The target is an S26 family signal peptidase from Alphaproteobacteria.

Target sequence: MSAVVRDALSSPAISQGSRRWLTVVALASAGIFAAAICRNYASPRPLLVWNASASAPVGLYIRGDESAVSLGDLVLVEPPRNLARFADKRHYLPLGVSLIKRVMALSGSTICGAGDTVRIDGRVFLKRRRLDGQLLPLPSWSGCHRLGSGEVFLAMENVPGSFDGRYFGPLPVTTIKGRLVPLWTR

Starting binder sequence: MKIEEIKTVKDLIEFLKQIPKENPEDAEKIRKALSLSVKGYGPGNFKEKGIEITLKDFKEIVKKELEKQ

In silico complex, binder last:
């Protein structure tokens, strides 16, 4: 919008039709630029996620919004600060990198940890190790825990080496950044 | 469709459907290039990490890999 147009808009002698026309042109121009930017670049948040781990089909996924998740969903997770620092210190996961995990229990389910076993709703579900591959102690939790409305239990059932809820327990659902939908996987 | 023609997620889906059929060697180069873009720590590293990328990042990684020869 040039200075000439601005001066014209401030004059009482300018007709209402001229003012509306200038406004319409400005809004249309902004809409065209915004559409072009969106068309050439995805949303401001990254929509693509690459999974290099065979714990889920390897390849490219689309990340959905932080909508409600269901049992069995593959999700992108931002670990809480203390967990993220622990994982970085152990060289499990660099700070700022998200985890890929599966939702294995939600509100209303009971998870129980005892010794090397984790149960979900009474069924033996996971085995856990005492030591990691560097012979350092893995975290452990014991007892039974009924998940509340803001809690999720994240694990990779058929991955014995997974660092997941078997070691760190349930997480807040707010740690879930989105559900992952396969786009180009094996 | 060529990599430069990808403007939307719909275009990306079409590209990824075509490339393994039309040029399976390029499809494998793309998979390798994306796998190599993932940084990890040394021994004992946890492999269940998700690397977030934009469509622009995807196009840049793939374009560089396909132009190496």
């Amino acid at each position: 919008m040039s200075a000439v147009v601005r001066d014209a808009l401030s004059s009482p002698a300018i007709s209402q039709g001229s003012r509306r026309w200038l406004t319409v042109v400005a809004l249309a121009s902004a809409g065209i630029f915004a559409a072009a930017i969106c068309r050439n670049y995805a949303s401001p948040r990254p929509l693509l996620v690459w999974n290099a781990s065979a714990s889920a089909p390897v390849g490219l996924y689309i990340r959905g919004d932080e909508s409600a998740v269901s049992l069995g969903d593959l999700v992108l997770v931002e670990p809480p600060r203390n967990l993220a620092r622990f994982a970085d210190k152990r060289h499990y996961l660099p700070l700022g990198v998200s985890l890929i995990k599966r939702v294995m229990a939600l509100s209303g389910s009971t998870i129980c940890g005892a010794g090397d076993t984790v149960r979900i709703d009474g069924r033996v579900f996971l085995k856990r190790r005492r030591l990691d591959g560097q012979l350092l102690p893995l975290p452990s939790w014991s007892g039974c825990h009924r998940l509340g409305s803001g809690e999720v239990f994240l694990a990779m059932e058929n991955v014995p080496g997974s660092f997941d809820g078997r070691y760190f327990g349930p997480l807040p659902v707010t740690t879930i950044k989105g559900r992952l939908v396969p786009l180009w996987t094996r | 469709m060529k990599i430069e023609e990808i403007k939307t997620v719909k275009d990306l889906i079409e590209f990824l459907k075509q490339i393994p059929k039309e040029n399976p060697e390029d499809a494998e180069k793309i998979r390798k290039a994306l796998s190599l873009s993932v940084k990890g720590y040394g021994p004992g590293n946890f492999k269940e990490k998700g690397i977030e990328i934009t469509l622009k990042d995807f196009k840049e990684i793939v374009k560089k890999e396909l132009e190496k020869q």

All structures and binding outcomes here come from computation, not measurement.

## Round 1

Problem: Is predicted binding impaired by the binder mutation p.Leu12Val?

Solution: Yes, severely, so the starting design stays. Leu12, in the binder's first helix, rests against target Leu48. Valine is a carbon shorter and only grazes target Leu48 and Leu60, so this hydrophobic patch seems to need leucine's reach.

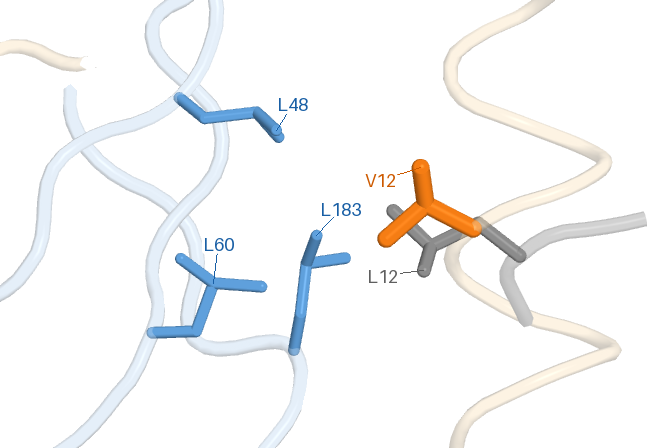
The p.Leu12Val site beside target Leu48, Leu60 and Leu183, with the old side chain gray, the new one orange and target residues blue. In every panel, a dashed line is a polar contact in that particular model; a bond that most other predictions lack is treated as absent in the text.

## Round 2

Problem: Can I order p.Ala27Val/p.Arg31Tyr/p.Leu55Asn without worrying about losing binding?

Solution: No, predicted binding drops sharply. In the binder's second helix, Ala27 and Arg31 lie against target Trp184, with Arg31 also reaching target Trp50 and Arg186. Binder Leu55 only brushes target Leu48. Bulkier replacements might crowd the tryptophans, but the variant has no reliable pose and no single mutation can be blamed.

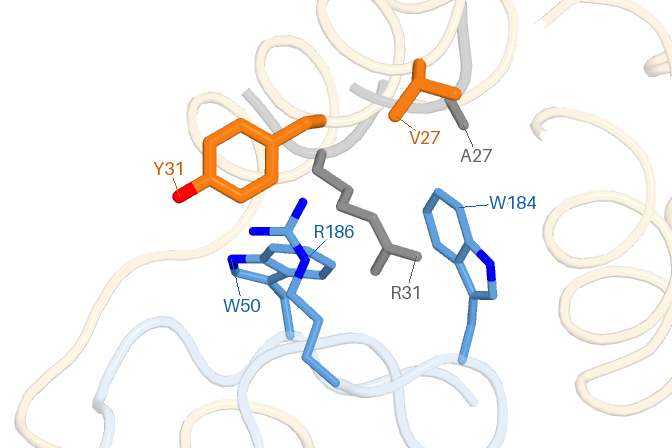
The p.Ala27Val/p.Arg31Tyr sites, overlaid on the earlier pose, with target Trp50, Trp184 and Arg186.

## Round 3

Problem: Where does p.Leu16Phe stand relative to the best design so far?

Solution: Behind it in predicted binding. Binder Leu16, in the first helix, packs against target Trp184 and hydrogen-bonds to it through the backbone. Phenylalanine adds target Leu60 and Leu183 but loses that bond. Binder Pro20 also leaves Trp184, suggesting that the ring nudges the helix out of place.

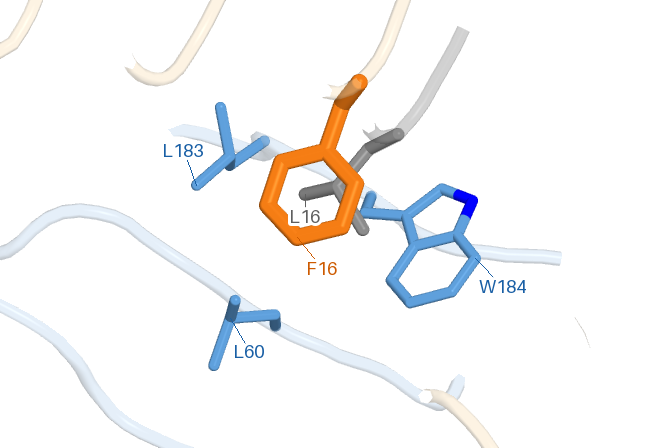
The p.Leu16Phe site with target Leu60, Leu183 and Trp184.

## Round 4

Problem: What's the predicted effect of p.Ile19Pro/p.Glu28Leu/p.Glu52Asp on binding, in brief?

Solution: Strongly negative. No dependable pose emerges, and each mutation is suspect. Proline can disrupt the first helix, where binder Ile19 skims target Trp184. Leucine cannot keep binder Glu28's salt bridge to target Arg186. Aspartate may be too short for binder Glu52's bonds to target Ser98 and Lys177.

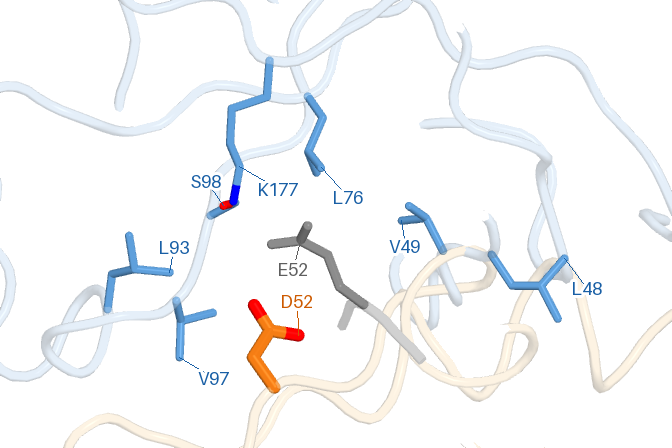
The p.Glu52Asp site, overlaid on the earlier pose, near target Leu76, Ser98 and Lys177.

## Round 5

Problem: Is p.Val9Ser/p.Leu12Phe/p.Leu55Phe worth pursuing for binding?

Solution: No, it is predicted to bind far worse. Binder Val9 covers target Ile62, while binder Leu12 and, marginally, Leu55 meet target Leu48. Serine gives up hydrophobic surface and the phenylalanines could overfill the space, but with no credible pose these remain guesses.

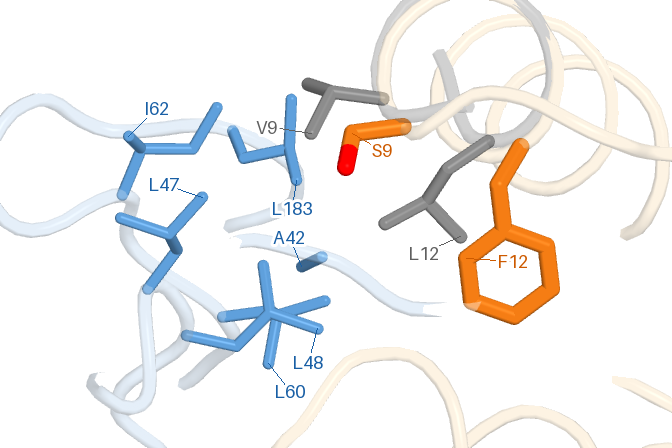
The p.Val9Ser/p.Leu12Phe sites, overlaid on the earlier pose, near target Leu48, Leu60 and Ile62.

## Round 6

Problem: How does p.Tyr41His change predicted affinity for the target?

Solution: It lowers it. Tyr41, in a binder loop, hydrogen-bonds to target Asp88 and lies against target His91, Leu93 and Pro94. Histidine keeps only His91 and Pro94, probably because it is too short for the rest. Binder Glu48 also loses its hydrogen bond to target Ser55.

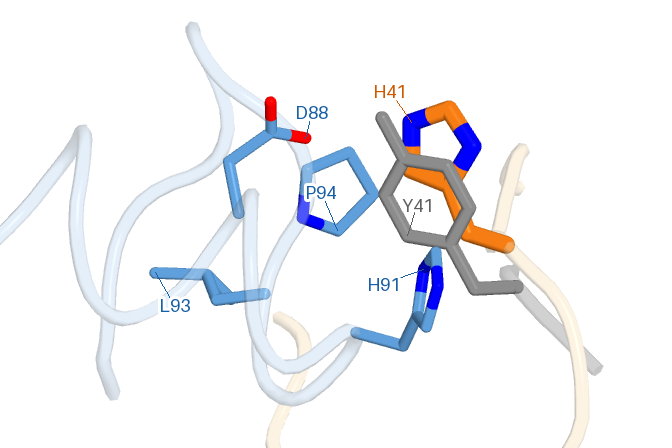
The p.Tyr41His site with target Asp88, His91, Leu93 and Pro94.

## Round 7

Problem: Is predicted binding impaired by p.Leu16Tyr?

Solution: Yes, greatly. With binder Leu16 no longer against target Trp184, the complex cannot be placed with confidence. As with phenylalanine, the ring may be too large, and tyrosine also brings a polar hydroxyl into hydrophobic surroundings.

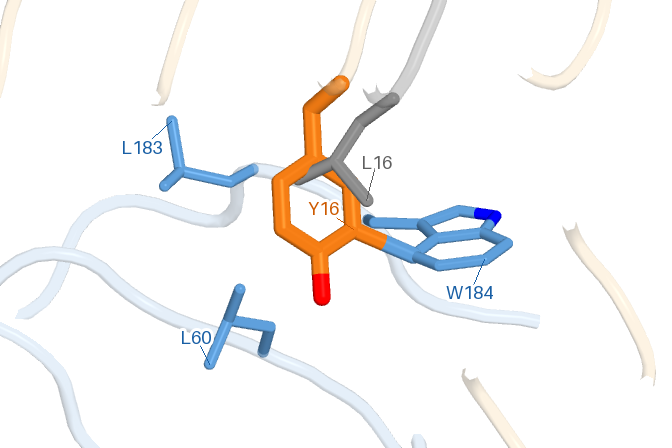
The p.Leu16Tyr site with target Leu60, Leu183 and Trp184.

## Round 8

Problem: Can I order p.Glu52Tyr without worrying about losing binding?

Solution: No, binding likely drops. Glu52, on the binder's strand, touches target Pro46 and Leu76, hydrogen-bonds to target Ser98 and forms a salt bridge with target Lys177. Tyrosine lies against target Val49 and Leu76 but makes neither polar link, and its packing apparently cannot compensate.

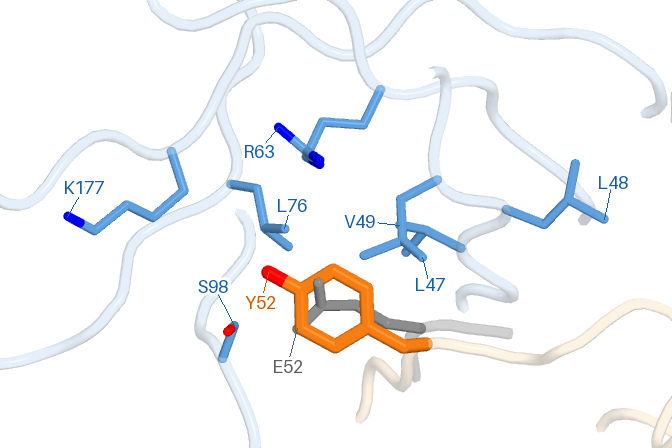
The p.Glu52Tyr site near target Val49, Leu76, Ser98 and Lys177.

## Round 9

Problem: Where does p.Lys7Arg/p.Arg31Lys/p.Glu48Leu stand relative to the best design so far?

Solution: Far behind in predicted binding. Binder position 7 makes no lasting contact either way. Binder Lys31 keeps target Trp184 but loses target Trp50 and Arg186. In the binder's loop, leucine forfeits Glu48's hydrogen bond to target Ser55 and salt bridge to target Lys101. The losses at either position could explain the drop.

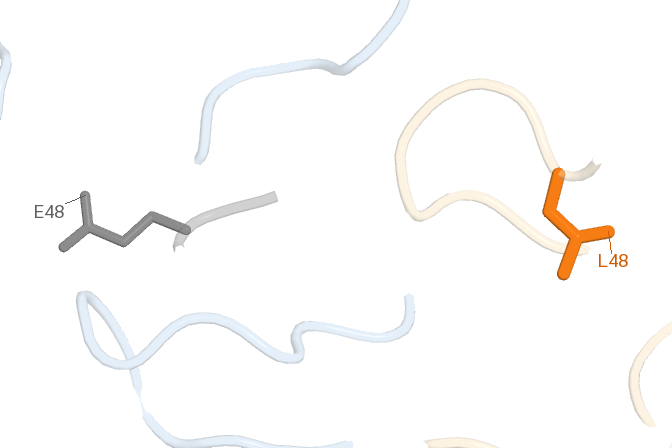
The p.Glu48Leu site, with the old binder overlaid on the new pose and no target residue near enough to draw.

## Round 10

Problem: What's the predicted effect of p.Ile53Leu on binding, in brief?

Solution: Strongly positive, and this becomes the best design so far. Ile53, on the binder's strand, pairs backbone to backbone with target Leu48. Leucine extends that pairing to target Leu47, and binder Asn45 and Phe46 gain contacts with target Gly161 and Arg129, respectively. Moving the side-chain branch away from the backbone may let the strands settle together better.

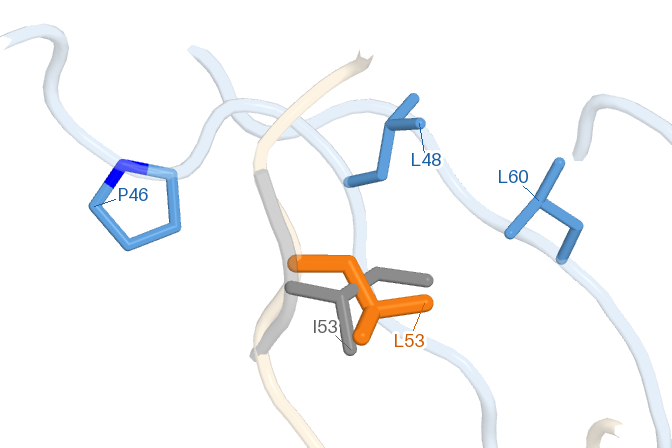
The p.Ile53Leu site with target Pro46, Leu48 and Leu60.

## Round 11

Problem: Is p.Val9Ile/p.Leu16Phe/p.Glu52Leu worth pursuing for binding?

Solution: No, it is predicted to bind much worse. Binder Ile9 still meets target Ile62, but binder Phe16 again loses the backbone bond to target Trp184. Binder Leu52 keeps glutamate's packing while giving up its bond to target Ser98 and its salt bridges, which in the best design so far reach target Arg63 and Lys177. These losses plausibly add up.

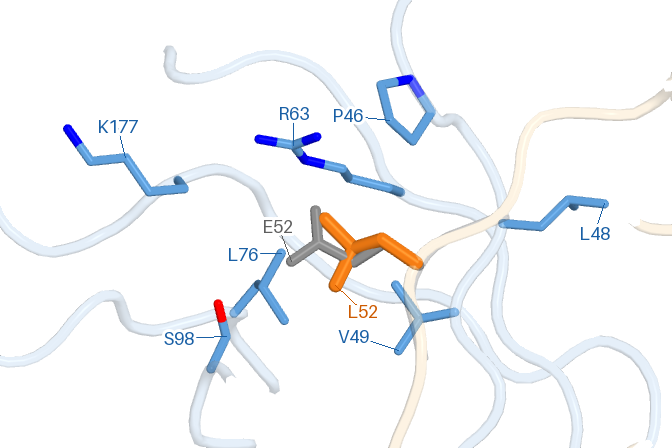
The p.Glu52Leu site near target Arg63, Leu76, Ser98 and Lys177.

## Round 12

Problem: How does p.Gly50Asn change predicted affinity for the target?

Solution: It raises it, and the mutation joins p.Ile53Leu. Gly50, on the binder's strand, hardly reaches the target. Asparagine hydrogen-bonds to the backbone of target Ser98 and rests against target Ile100, apparently filling unused space. Meanwhile, binder Phe46 gains target Asp88, His91 and Leu93, and binder Tyr41 lets go of Asp88 and His91.

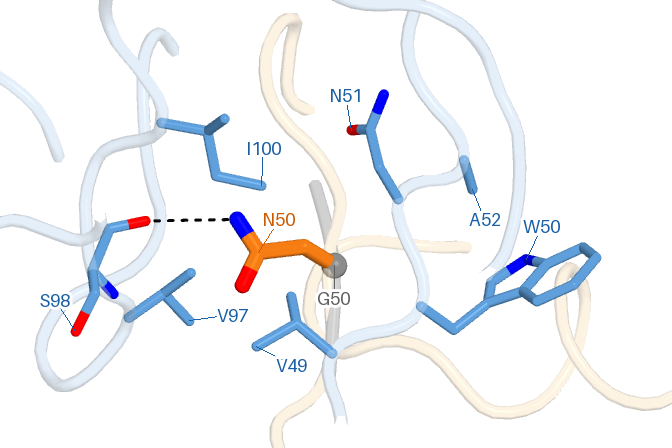
The p.Gly50Asn site near target Trp50, Ser98 and Ile100.

## Round 13

Problem: Is predicted binding impaired by p.Val38Ala/p.Glu48Asp/p.Lys49Gln?

Solution: Not at all; it's enhanced, and all three loop mutations are carried forward. Binder Ala38 touches target Ala52 less than valine does. Binder Asp48 sheds some packing but keeps glutamate's bonds to target Ser53, Ser55, Tyr92 and Lys101. Binder Gln49 extends its backbone pairing from target Ala52 to Ser53, and binder Tyr41 regains target Asp88 and His91 from binder Phe46. The loop may fit more snugly, though no one mutation can take the credit.

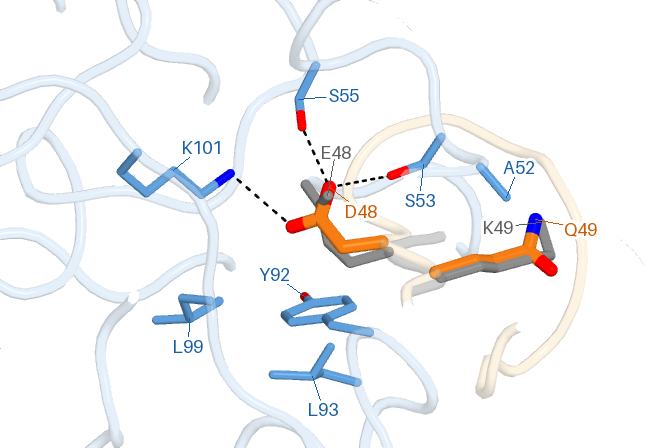
The p.Glu48Asp/p.Lys49Gln sites near target Ala52, Ser53, Ser55, Tyr92 and Lys101.

## Round 14

Problem: Can I order p.Arg31Met/p.Glu52Asp/p.Leu53Glu without worrying about losing binding?

Solution: No, binding likely falls steeply, and no trustworthy pose is found. The mutations replace binder Arg31 against target Trp50 and Trp184, shorten the acid that reaches target Lys177, and put a charge beside target Leu48. Any of these could be responsible.

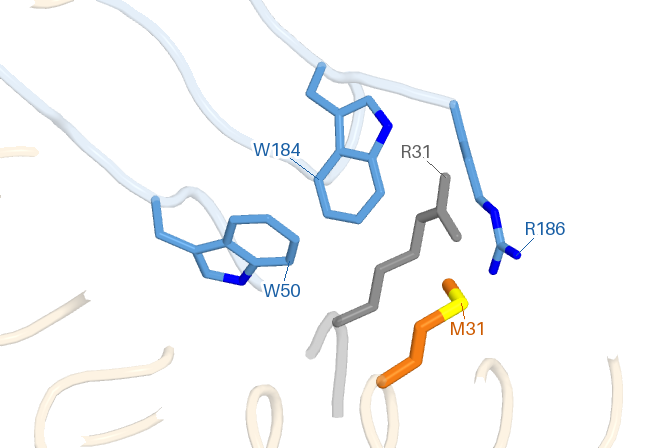
The p.Arg31Met site, overlaid on the earlier pose, with target Trp50, Trp184 and Arg186.

## Round 15

Problem: Where does p.Ile51Leu stand relative to the best design so far?

Solution: Behind it in predicted binding. Both residues pair the binder's strand with the backbone of target Trp50. Binder Tyr41 again yields target Asp88 to binder Phe46, but that also happens with a gain in round 12, so the contacts don't clearly explain the loss. Isoleucine's greater preference for strands may matter here, although position 53 shows it is no general rule.

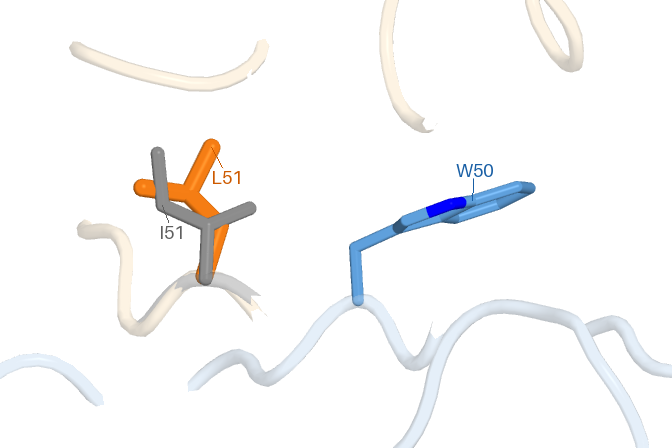
The p.Ile51Leu site with target Trp50.

## Round 16

Problem: What's the predicted effect of p.Leu53Arg on binding, in brief?

Solution: Strongly negative, with no convincing pose. Binder Leu53 pairs with the backbone of target Leu47 and Leu48. A long, charged side chain probably suits these hydrophobic surroundings poorly and may unsettle the pairing.

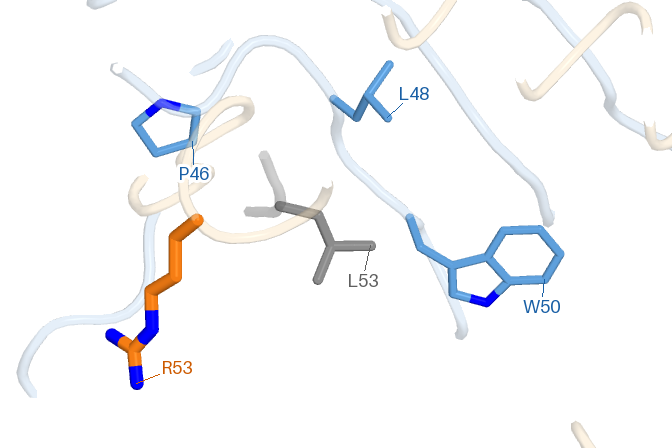
The p.Leu53Arg site, overlaid on the earlier pose, with target Pro46, Leu48 and Trp50.

## What the target wants

The best design overall carries p.Val38Ala/p.Glu48Asp/p.Lys49Gln/p.Gly50Asn/p.Ile53Leu. It is predicted to bind far better than the start, with a confidently modelled interface.

Final binder sequence: MKIEEIKTVKDLIEFLKQIPKENPEDAEKIRKALSLSAKGYGPGNFKDQNIELTLKDFKEIVKKELEKQ

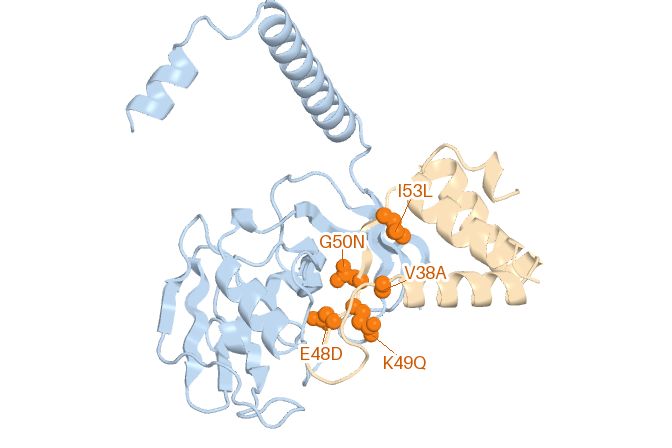
The final complex, with the target pale blue, the binder pale orange and side chains that differ from the start as orange spheres.

The predictions favor a binder strand paired with target Leu47, Leu48 and Trp50. It does best with asparagine at 50 to reach the target's backbone, isoleucine at 51, glutamate at 52 for target Ser98 and Lys177, and leucine at 53.

In the preceding binder loop, they favor tyrosine at 41 for target Asp88 and an acid at 48 for target Ser55 and Lys101, with Asp48 supported only together with Ala38 and Gln49. Binder Phe46 packs extensively around target Tyr92 and Phe163, though it is never varied.

On the binder's helices, they favor leucines at 12 and 16 against target Leu48 and Trp184. Arg31 spans target Trp50 and Trp184, but is never tested alone.

The predictions argue against shortening binder Leu12 or Tyr41, placing rings at 16, removing the acid at 52 and putting a charge at 53.